Engineer: The target is a thioredoxin domain-containing protein from the grass family, Poaceae, possibly just one domain of it: MSLTTNVDVFKPPRRGYYWSYYIITSSQELESALAQTYPVVLMFWASWNEPCRVMMRPFRAMAVAKRWAAIFCQVDVDKFKDIVERYRVEALPTFLLLKQGVEKGRVVGAKVADLRTIIMANI

The starting design is a 92-residue minibinder: PPTKEEIEEFNKFLKEMKKKKNPTVAELRKLIKMTLKIQYKMMQYMMSKMGGGGFFGFNFDNFDDDELDELLDELDEEALQEDAEPILKHIQ

Folding the sequences together gives this model.
Amino acid sequence: MSLTTNVDVFKPPRRGYYWSYYIITSSQELESALAQTYPVVLMFWASWNEPCRVMMRPFRAMAVAKRWAAIFCQVDVDKFKDIVERYRVEALPTFLLLKQGVEKGRVVGAKVADLRTIIMANI
Amino acid sequence: PPTKEEIEEFNKFLKEMKKKKNPTVAELRKLIKMTLKIQYKMMQYMMSKMGGGGFFGFNFDNFDDDELDELLDELDEEALQEDAEPILKHIQ
Repeated sequence: MSLTTNVDVFKPPRRGYYWSYYIITSSQELESALAQTYPVVLMFWASWNEPCRVMMRPFRAMAVAKRWAAIFCQVDVDKFKDIVERYRVEALPTFLLLKQGVEKGRVVGAKVADLRTIIMANI
Repeated sequence: PPTKEEIEEFNKFLKEMKKKKNPTVAELRKLIKMTLKIQYKMMQYMMSKMGGGGFFGFNFDNFDDDELDELLDELDEEALQEDAEPILKHIQ
């Protein structure tokens, strides 16, 4: 009963998902996220890259702040080389903002302010 | 799934927050943190019921309590107020 009366406050803001932050484990998961009508922010990263580790916390904080409006995804470049090639990711970290499959912004490097700017402009 | 005690604690705190004219930054953070913890448990439960598959193989192990506190500390007051607004205005 208590859960029923408050379930709407926890409902996803967009149809089809309940959470806003994902670690991609397959190409199908990425394709499913990109097929959504929400903005998607991708972080291309690798565990061995120190700038990527530095950017993990700001990225997750932005996912919390925008959890009502966008999907945030981590893409491990060592596991998904075909995706890295498709989006022409040539340096780490790289962040892509996509709306309905169309790239609206790109940040190359550990540039928190630039990432925040493209997120605020497009979400 | 979230426990009955977690939901009751959230409802009690939410009721107190709705009475406040000017909630503090600390109070906003607490409300948002309680909401995130419940949302995370709901997501884990829903994912476990759907079974395997590509889209639902997401890893949610990255949120511990200390990390969540640190993430919320990075949000300024305006961001906290924007995040809390749907929670505070929701009436059921």

Where does it sit?

Analyst: All structures and outcomes here are computed predictions, untested by experiment. The binder's second helix lies against target Phe10, Tyr18 and Trp19, and a long loop passes target Tyr22, Ile23, Glu29 and Ser32. Its third helix follows the target helix bearing Arg57, Arg60 and Ala61. Its fourth helix and tail reach target Arg67, Trp68 and Val9.

Engineer: With that design as the baseline, what does F63L do in the long loop?

Analyst: The modelled interface is about as good as before, so the baseline stays. Binder Phe63 has no consistent partner, whereas leucine rests against target Trp19. However, the binder shifts and its Gln39 leaves Trp19, which may cancel the gain.

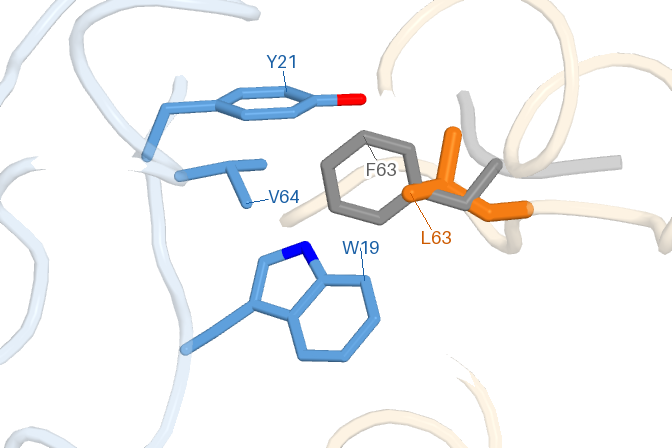
F63L near target Trp19, Tyr21 and Val64, with the old side chain in gray, the new one in orange and target residues in blue. Dashes in these pictures mark polar contacts in a single prediction; some don't hold up in repeat predictions, and the text doesn't count them.

Engineer: What about L71V, in the third helix?

Analyst: It is expected to make little difference and is not kept. Leucine touches target Arg60 and Ala61, while the shorter valine touches Ala61 and Val64. Binder Asp61 gains a salt bridge to target Arg60, but binder Leu36 and Phe60 come away from target Trp19. It looks like an even trade.

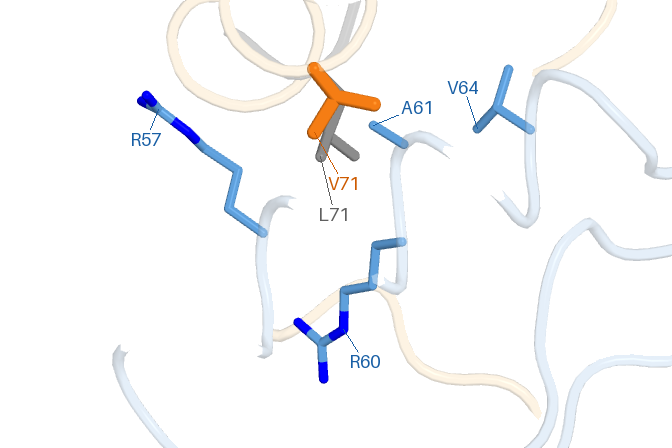
L71V beside target Arg57, Arg60, Ala61 and Val64.

Engineer: And L75F, in the loop after that helix?

Analyst: The modelled interface improves, and this candidate becomes the baseline. Leucine reaches only target Ala65, while phenylalanine covers Ala61, Val64 and Ala65. These small nonpolar side chains probably form a shallow patch that suits a broad, flat ring. Binder Glu74 also picks up target Pro58.

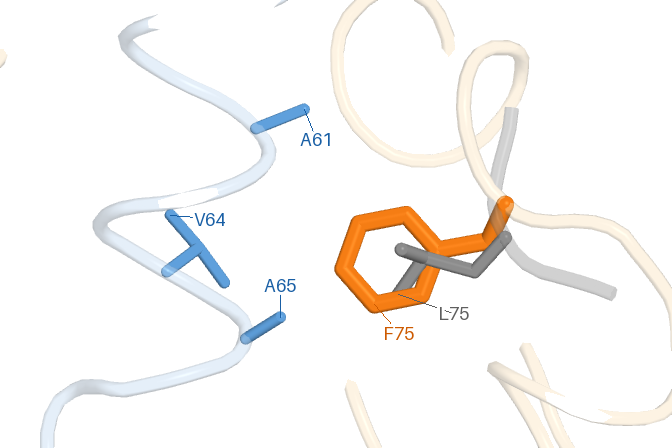
L75F with target Ala61, Val64 and Ala65.

Engineer: How does L71V fare with Phe75 in place?

Analyst: Now it is expected to help, and it joins the baseline. Here binder Leu71 touches only target Arg60, and valine meets Ala61 and Val64. In the long loop, binder Asn59 gains a backbone hydrogen bond with target Ile23, binder Asp61 pairs with target Arg60, and binder Phe63 reaches target Val64. The swap's value thus depends on position 75, perhaps because a smaller side chain fits better beside the ring.

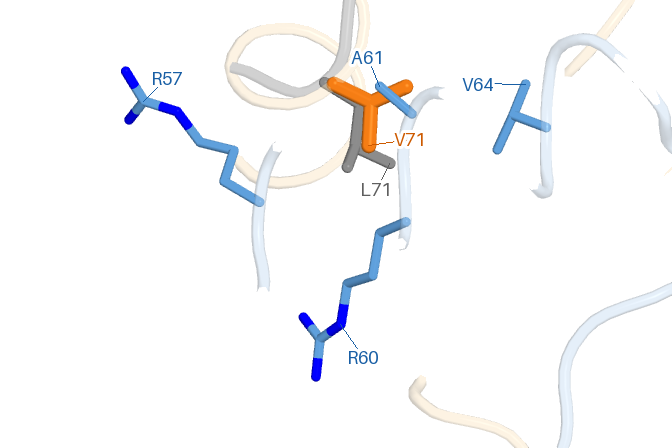
L71V on the Phe75 baseline, with target Arg57, Arg60, Ala61 and Val64.

Engineer: What happens with D61V, in the long loop?

Analyst: The modelled interface improves, so the swap is carried forward with L75F+L71V. Aspartate's salt bridge to target Arg60 goes, but valine lies against target Tyr21, Tyr22 and Ile23. Its backbone also hydrogen bonds to target Trp19 and to the backbone of Tyr21. Valine branches close to the backbone and favors an extended chain, which plausibly helps the loop pair with the target's strand.

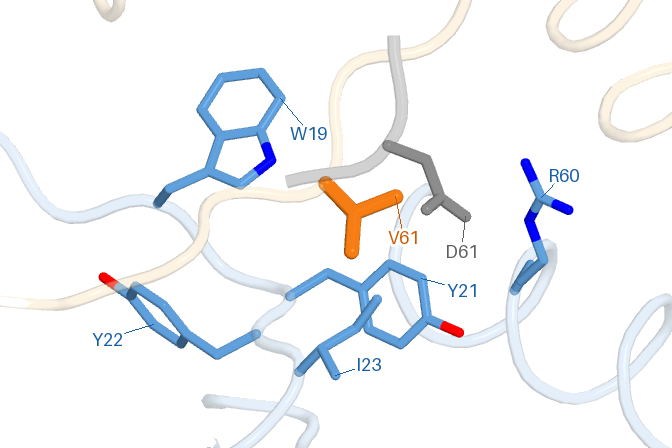
D61V among target Trp19, Tyr21, Tyr22, Ile23 and Arg60.

Engineer: What does T35F do in the second helix?

Analyst: It is expected to hurt badly and is dropped. Threonine only grazes target Val9 and Phe10, while the new ring presses against target Phe10 and Trp68. Despite some added packing, binder Gln39 loses its hydrogen bond to the target's Val9 backbone, and binder Glu67 its salt bridge to target Arg60. The bulk may disturb polar contacts worth more than it adds.

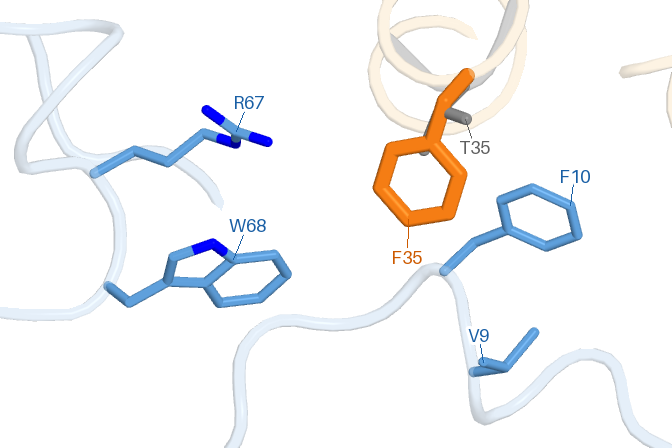
T35F with target Val9, Phe10, Arg67 and Trp68.

Engineer: And E70R, in the third helix?

Analyst: The modelled interface deteriorates, so Glu70 stays. Its backbone hydrogen bonds to target Arg57. The new arginine touches Arg57 too, but brings two positive charges together, and repulsion is the likely cost.

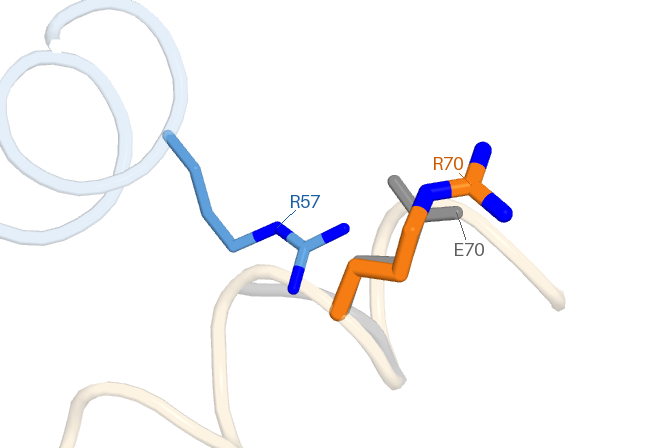
E70R next to target Arg57.

Engineer: How does Q39L turn out in the second helix?

Analyst: This swap is expected to hurt and is set aside. Glutamine hydrogen bonds to target Arg67 and the Val9 backbone while lying against target Phe10 and Trp68. Leucine is similar in size but has no amide, and keeps only Trp68. Binder His90 also loses its hydrogen bonds to the target backbone, suggesting that glutamine helps hold the tail in place.

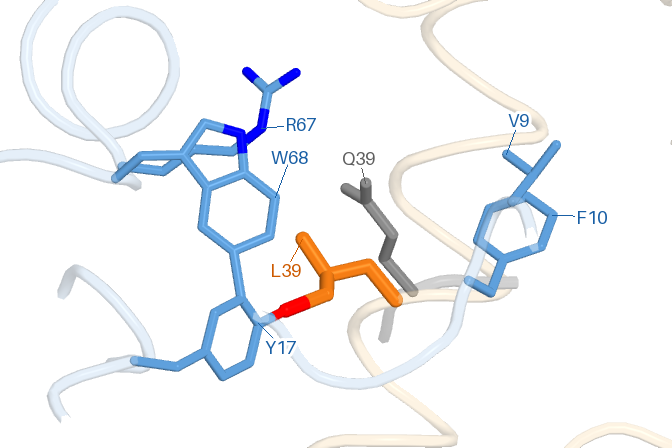
Q39L among target Val9, Phe10, Tyr17, Arg67 and Trp68.

Engineer: What about D83F, in the fourth helix?

Analyst: The modelled interface deteriorates, leaving the baseline as it is. Aspartate forms a salt bridge with target Arg67. Phenylalanine leans on target Val64 and Arg67 but cannot balance the charge, which may explain the result. Binder His90 again loses its bonds to the target backbone.

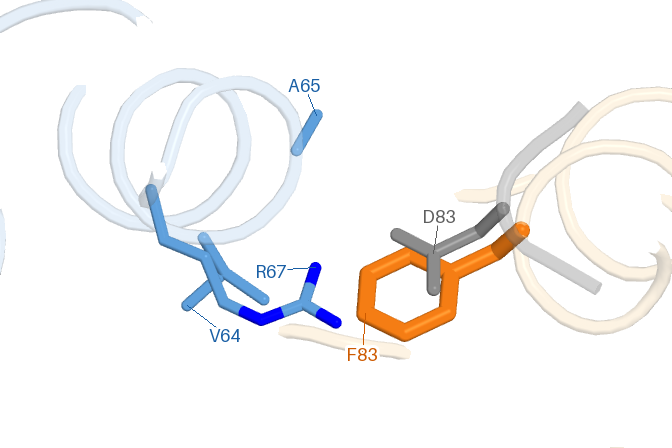
D83F beside target Val64, Ala65 and Arg67.

Engineer: And F55M, back in the long loop?

Analyst: Little change is expected, and the swap is not adopted. Phenylalanine touches target Ser32 and Gln36, while methionine finds no lasting partner. Binder Phe56 takes over at Ser32, possibly compensating. The salt bridge from binder Glu67 to target Arg60 also disappears without evident cost.

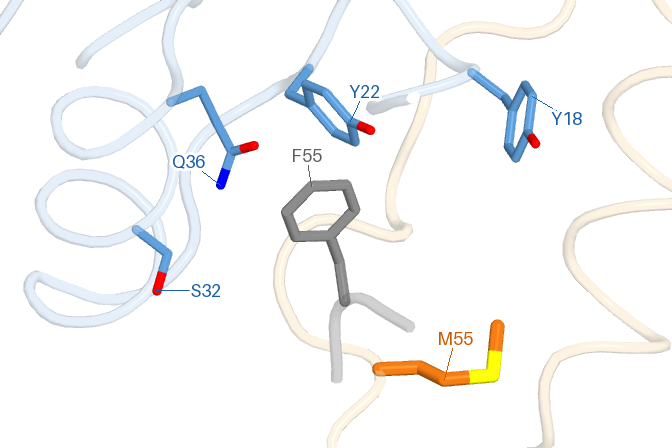
F55M with target Tyr18, Tyr22, Ser32 and Gln36.

Engineer: What does E67R do in the third helix?

Analyst: The modelled interface deteriorates sharply, so the binder keeps Glu67. Its salt bridge with target Arg60 gives way to two neighboring positive charges. The binder moves, and its Val61 loses the backbone pairing with target Tyr21. Since F55M loses the same bridge harmlessly, repulsion and the shift probably matter more than the missing bridge.

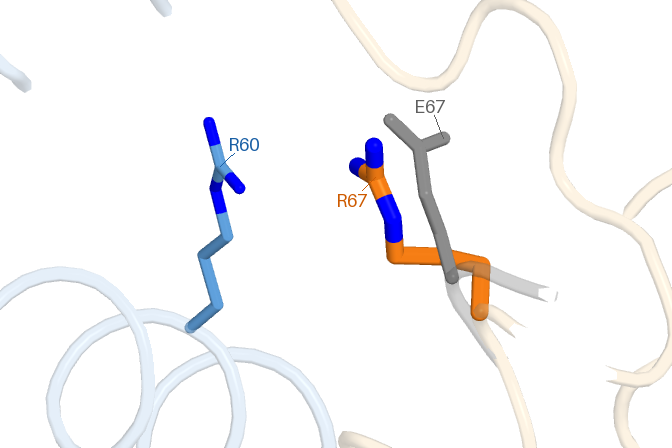
E67R next to target Arg60.

Engineer: How about I91F, in the tail?

Analyst: It is expected to hurt a great deal and is rejected. Isoleucine sits against target Asn6 and Val7 and pairs backbone to backbone with Val7. Phenylalanine touches target Val9 instead, and binder Gln39 and His90 lose hydrogen bonds to the backbone of that same loop. The ring seems to pull the tail out of alignment.

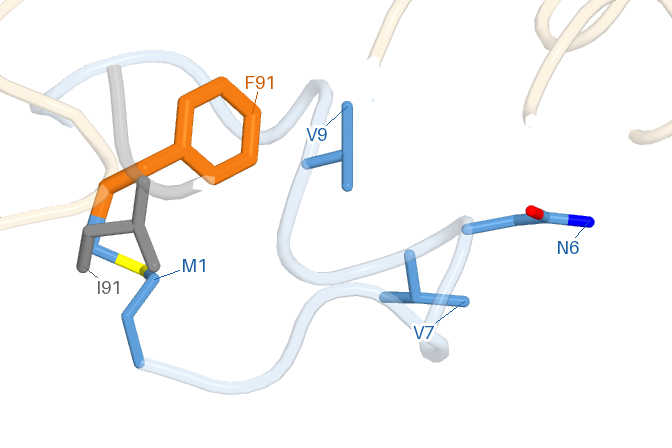
I91F with target Met1, Asn6, Val7 and Val9.

Engineer: And F58W, in the long loop?

Analyst: The modelled interface holds roughly level, and the baseline stands. Phenylalanine contacts target Tyr22 and Glu29, and its backbone hydrogen bonds to Glu29. Tryptophan settles on nothing, but binder Asn59 gains a bond to Glu29. This stretch of loop may be able to redistribute its contacts.

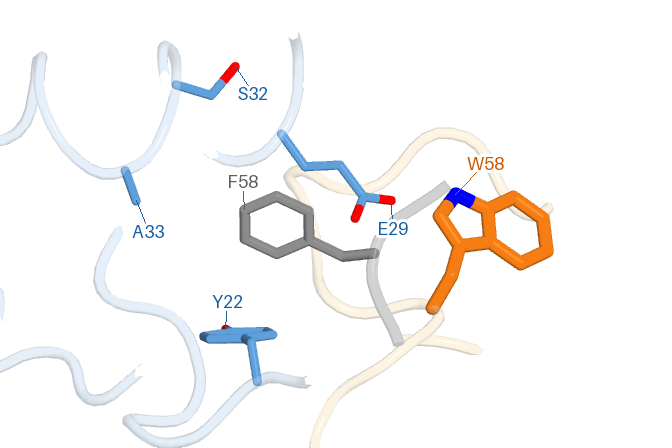
F58W near target Tyr22, Glu29, Ser32 and Ala33.

Engineer: What comes of P86Y, in the fourth helix?

Analyst: The swap is expected to hurt, so proline remains. Proline only brushes target Val7 and Val9, whereas tyrosine reaches target Trp68. The binder repositions, breaking the bonds from its Gln39 to target Val9 and from its His90 to target Val7. Proline may matter for shaping the approach of the tail.

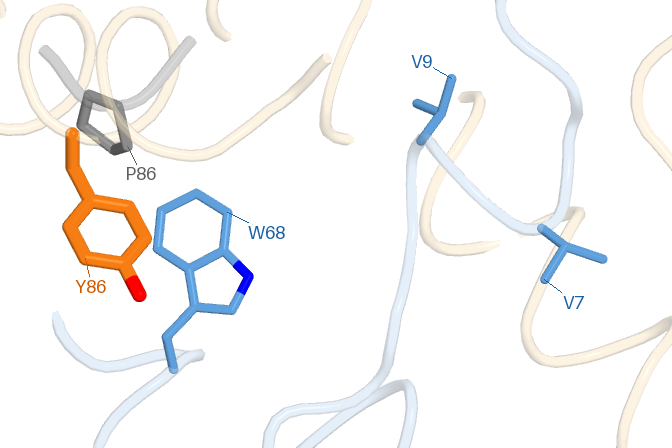
P86Y with target Val7, Val9 and Trp68.

Engineer: What about F75Y?

Analyst: The modelled interface deteriorates severely, and the candidate is dropped. In the baseline, phenylalanine covers target Ala61 and Ala65. Tyrosine keeps Ala65 and hydrogen bonds to its backbone but leaves Ala61, and the binder's tail loses contacts with target Asn6, Val7 and Phe10. Satisfying the hydroxyl may draw the ring off its nonpolar seat, though local contacts hardly explain so large an effect.

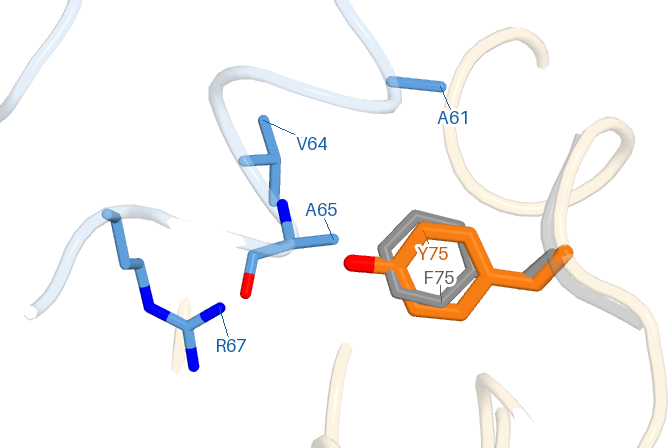
F75Y beside target Ala61, Val64, Ala65 and Arg67.

Engineer: And Y40E, in the second helix?

Analyst: That is expected to hurt and is not kept. Tyrosine rests against target Trp19, which glutamate scarcely reaches. A charged carboxylate is probably a poor substitute for a ring beside tryptophan. Binder His90 and Ile91 also lose hydrogen bonds to the target backbone.

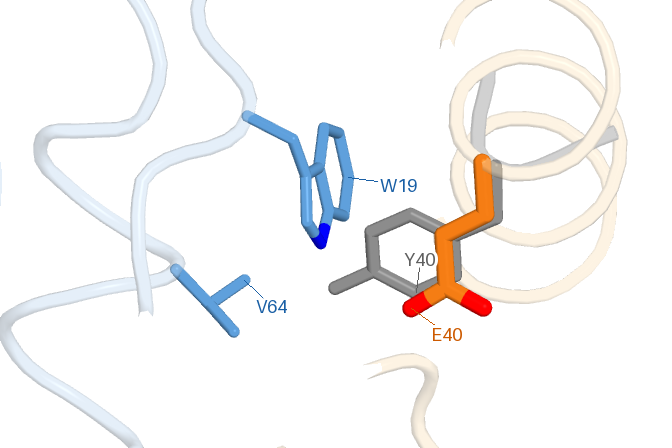
Y40E with target Trp19 and Val64.

Engineer: How does F75V fare?

Analyst: The modelled interface deteriorates steeply, so Phe75 stays. Valine touches target Ala61 and Val64 but gives up Ala65. The binder shifts, losing the bonds from its Val61 to target Tyr21 and from its Gln39 to target Val9. Together with leucine and tyrosine, this suggests the position needs both reach and a wholly nonpolar side chain.

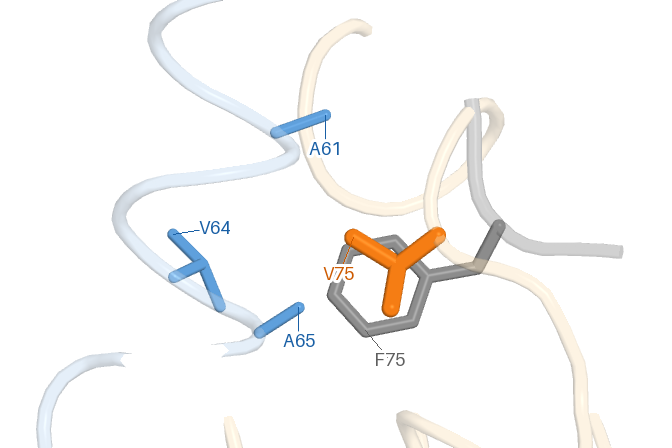
F75V beside target Ala61, Val64 and Ala65.

Engineer: What does H90I do in the tail?

Analyst: It is expected to hurt, and histidine is retained. Histidine hydrogen bonds to the backbone of target Val7 and Val9 and touches target Asp8, Val9 and Phe10. Isoleucine merely lies against target Asn6 and Val9. The exposed backbone of this loop appears to favor a polar partner.

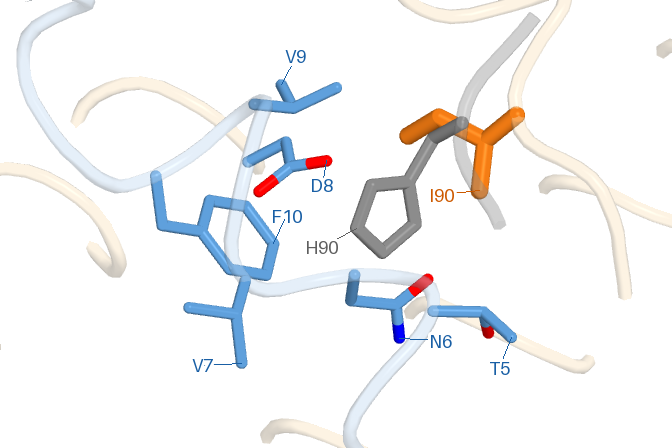
H90I along the target loop from Thr5 to Phe10.

Engineer: And F56K, in the long loop?

Analyst: It is expected neither to help nor to hurt, so the baseline is unchanged. Phenylalanine only skims target Glu29, and lysine makes no persistent contact. Binder Phe55 slips off target Ser32, but little seems to depend on this spot.

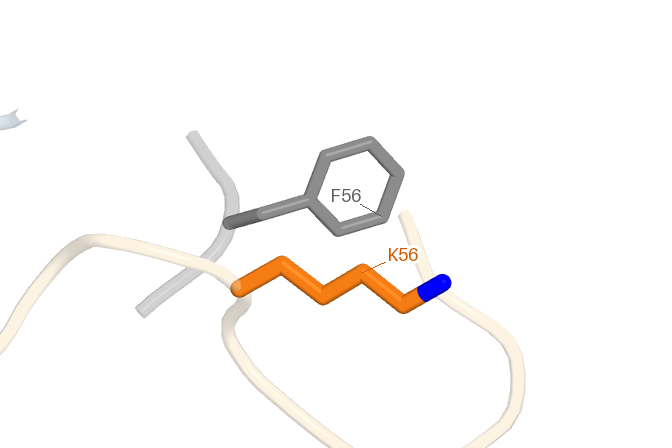
F56K, with no target residue close enough to be drawn.

Engineer: Which design comes out best overall?

Analyst: The one carrying L75F+L71V+D61V. Its modelled interface improves greatly on the start and is predicted with confidence: PPTKEEIEEFNKFLKEMKKKKNPTVAELRKLIKMTLKIQYKMMQYMMSKMGGGGFFGFNFVNFDDDELDEVLDEFDEEALQEDAEPILKHIQ

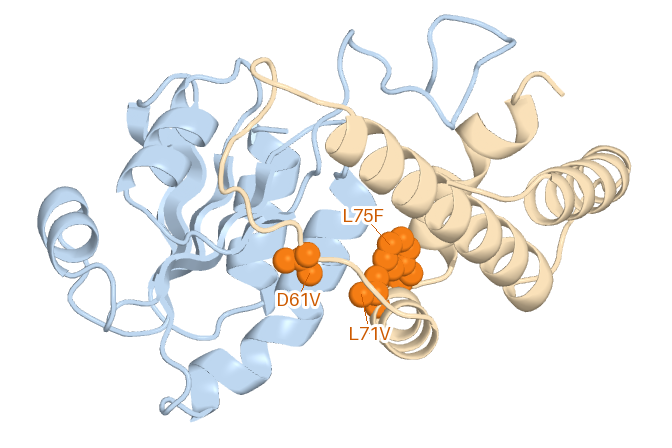
The whole final complex, with the target in pale blue, the binder in pale orange and the side chains from L75F+L71V+D61V as orange spheres.

Engineer: So what does this target want from a binder?

Analyst: The predictions favor well-fitted nonpolar cover over target Ala61, Val64 and Ala65: phenylalanine at binder position 75 and, once that is present, valine at 71. They favor valine at 61, where the binder's loop pairs with the target strand from Tyr21 to Ile23, and an aromatic ring at 40 against target Trp19.

Along the target loop from Asn6 to Phe10, they favor hydrogen bonds to the backbone, supplied by binder Gln39, His90 and the main chain of Ile91. The binder's acidic Glu70, Glu67 and Asp83 suit target Arg57, Arg60 and Arg67, respectively. Binder positions 55, 56 and 58 look more forgiving, though each is judged on a single swap.

The predictions argue against positive charges facing target Arg57 and Arg60, nonpolar replacements at binder positions 39, 83 and 90, and a hydroxyl or a smaller side chain at 75. They also disfavor large rings at 35, 86 and 91, where new packing comes at the expense of hydrogen bonds to the target's backbone.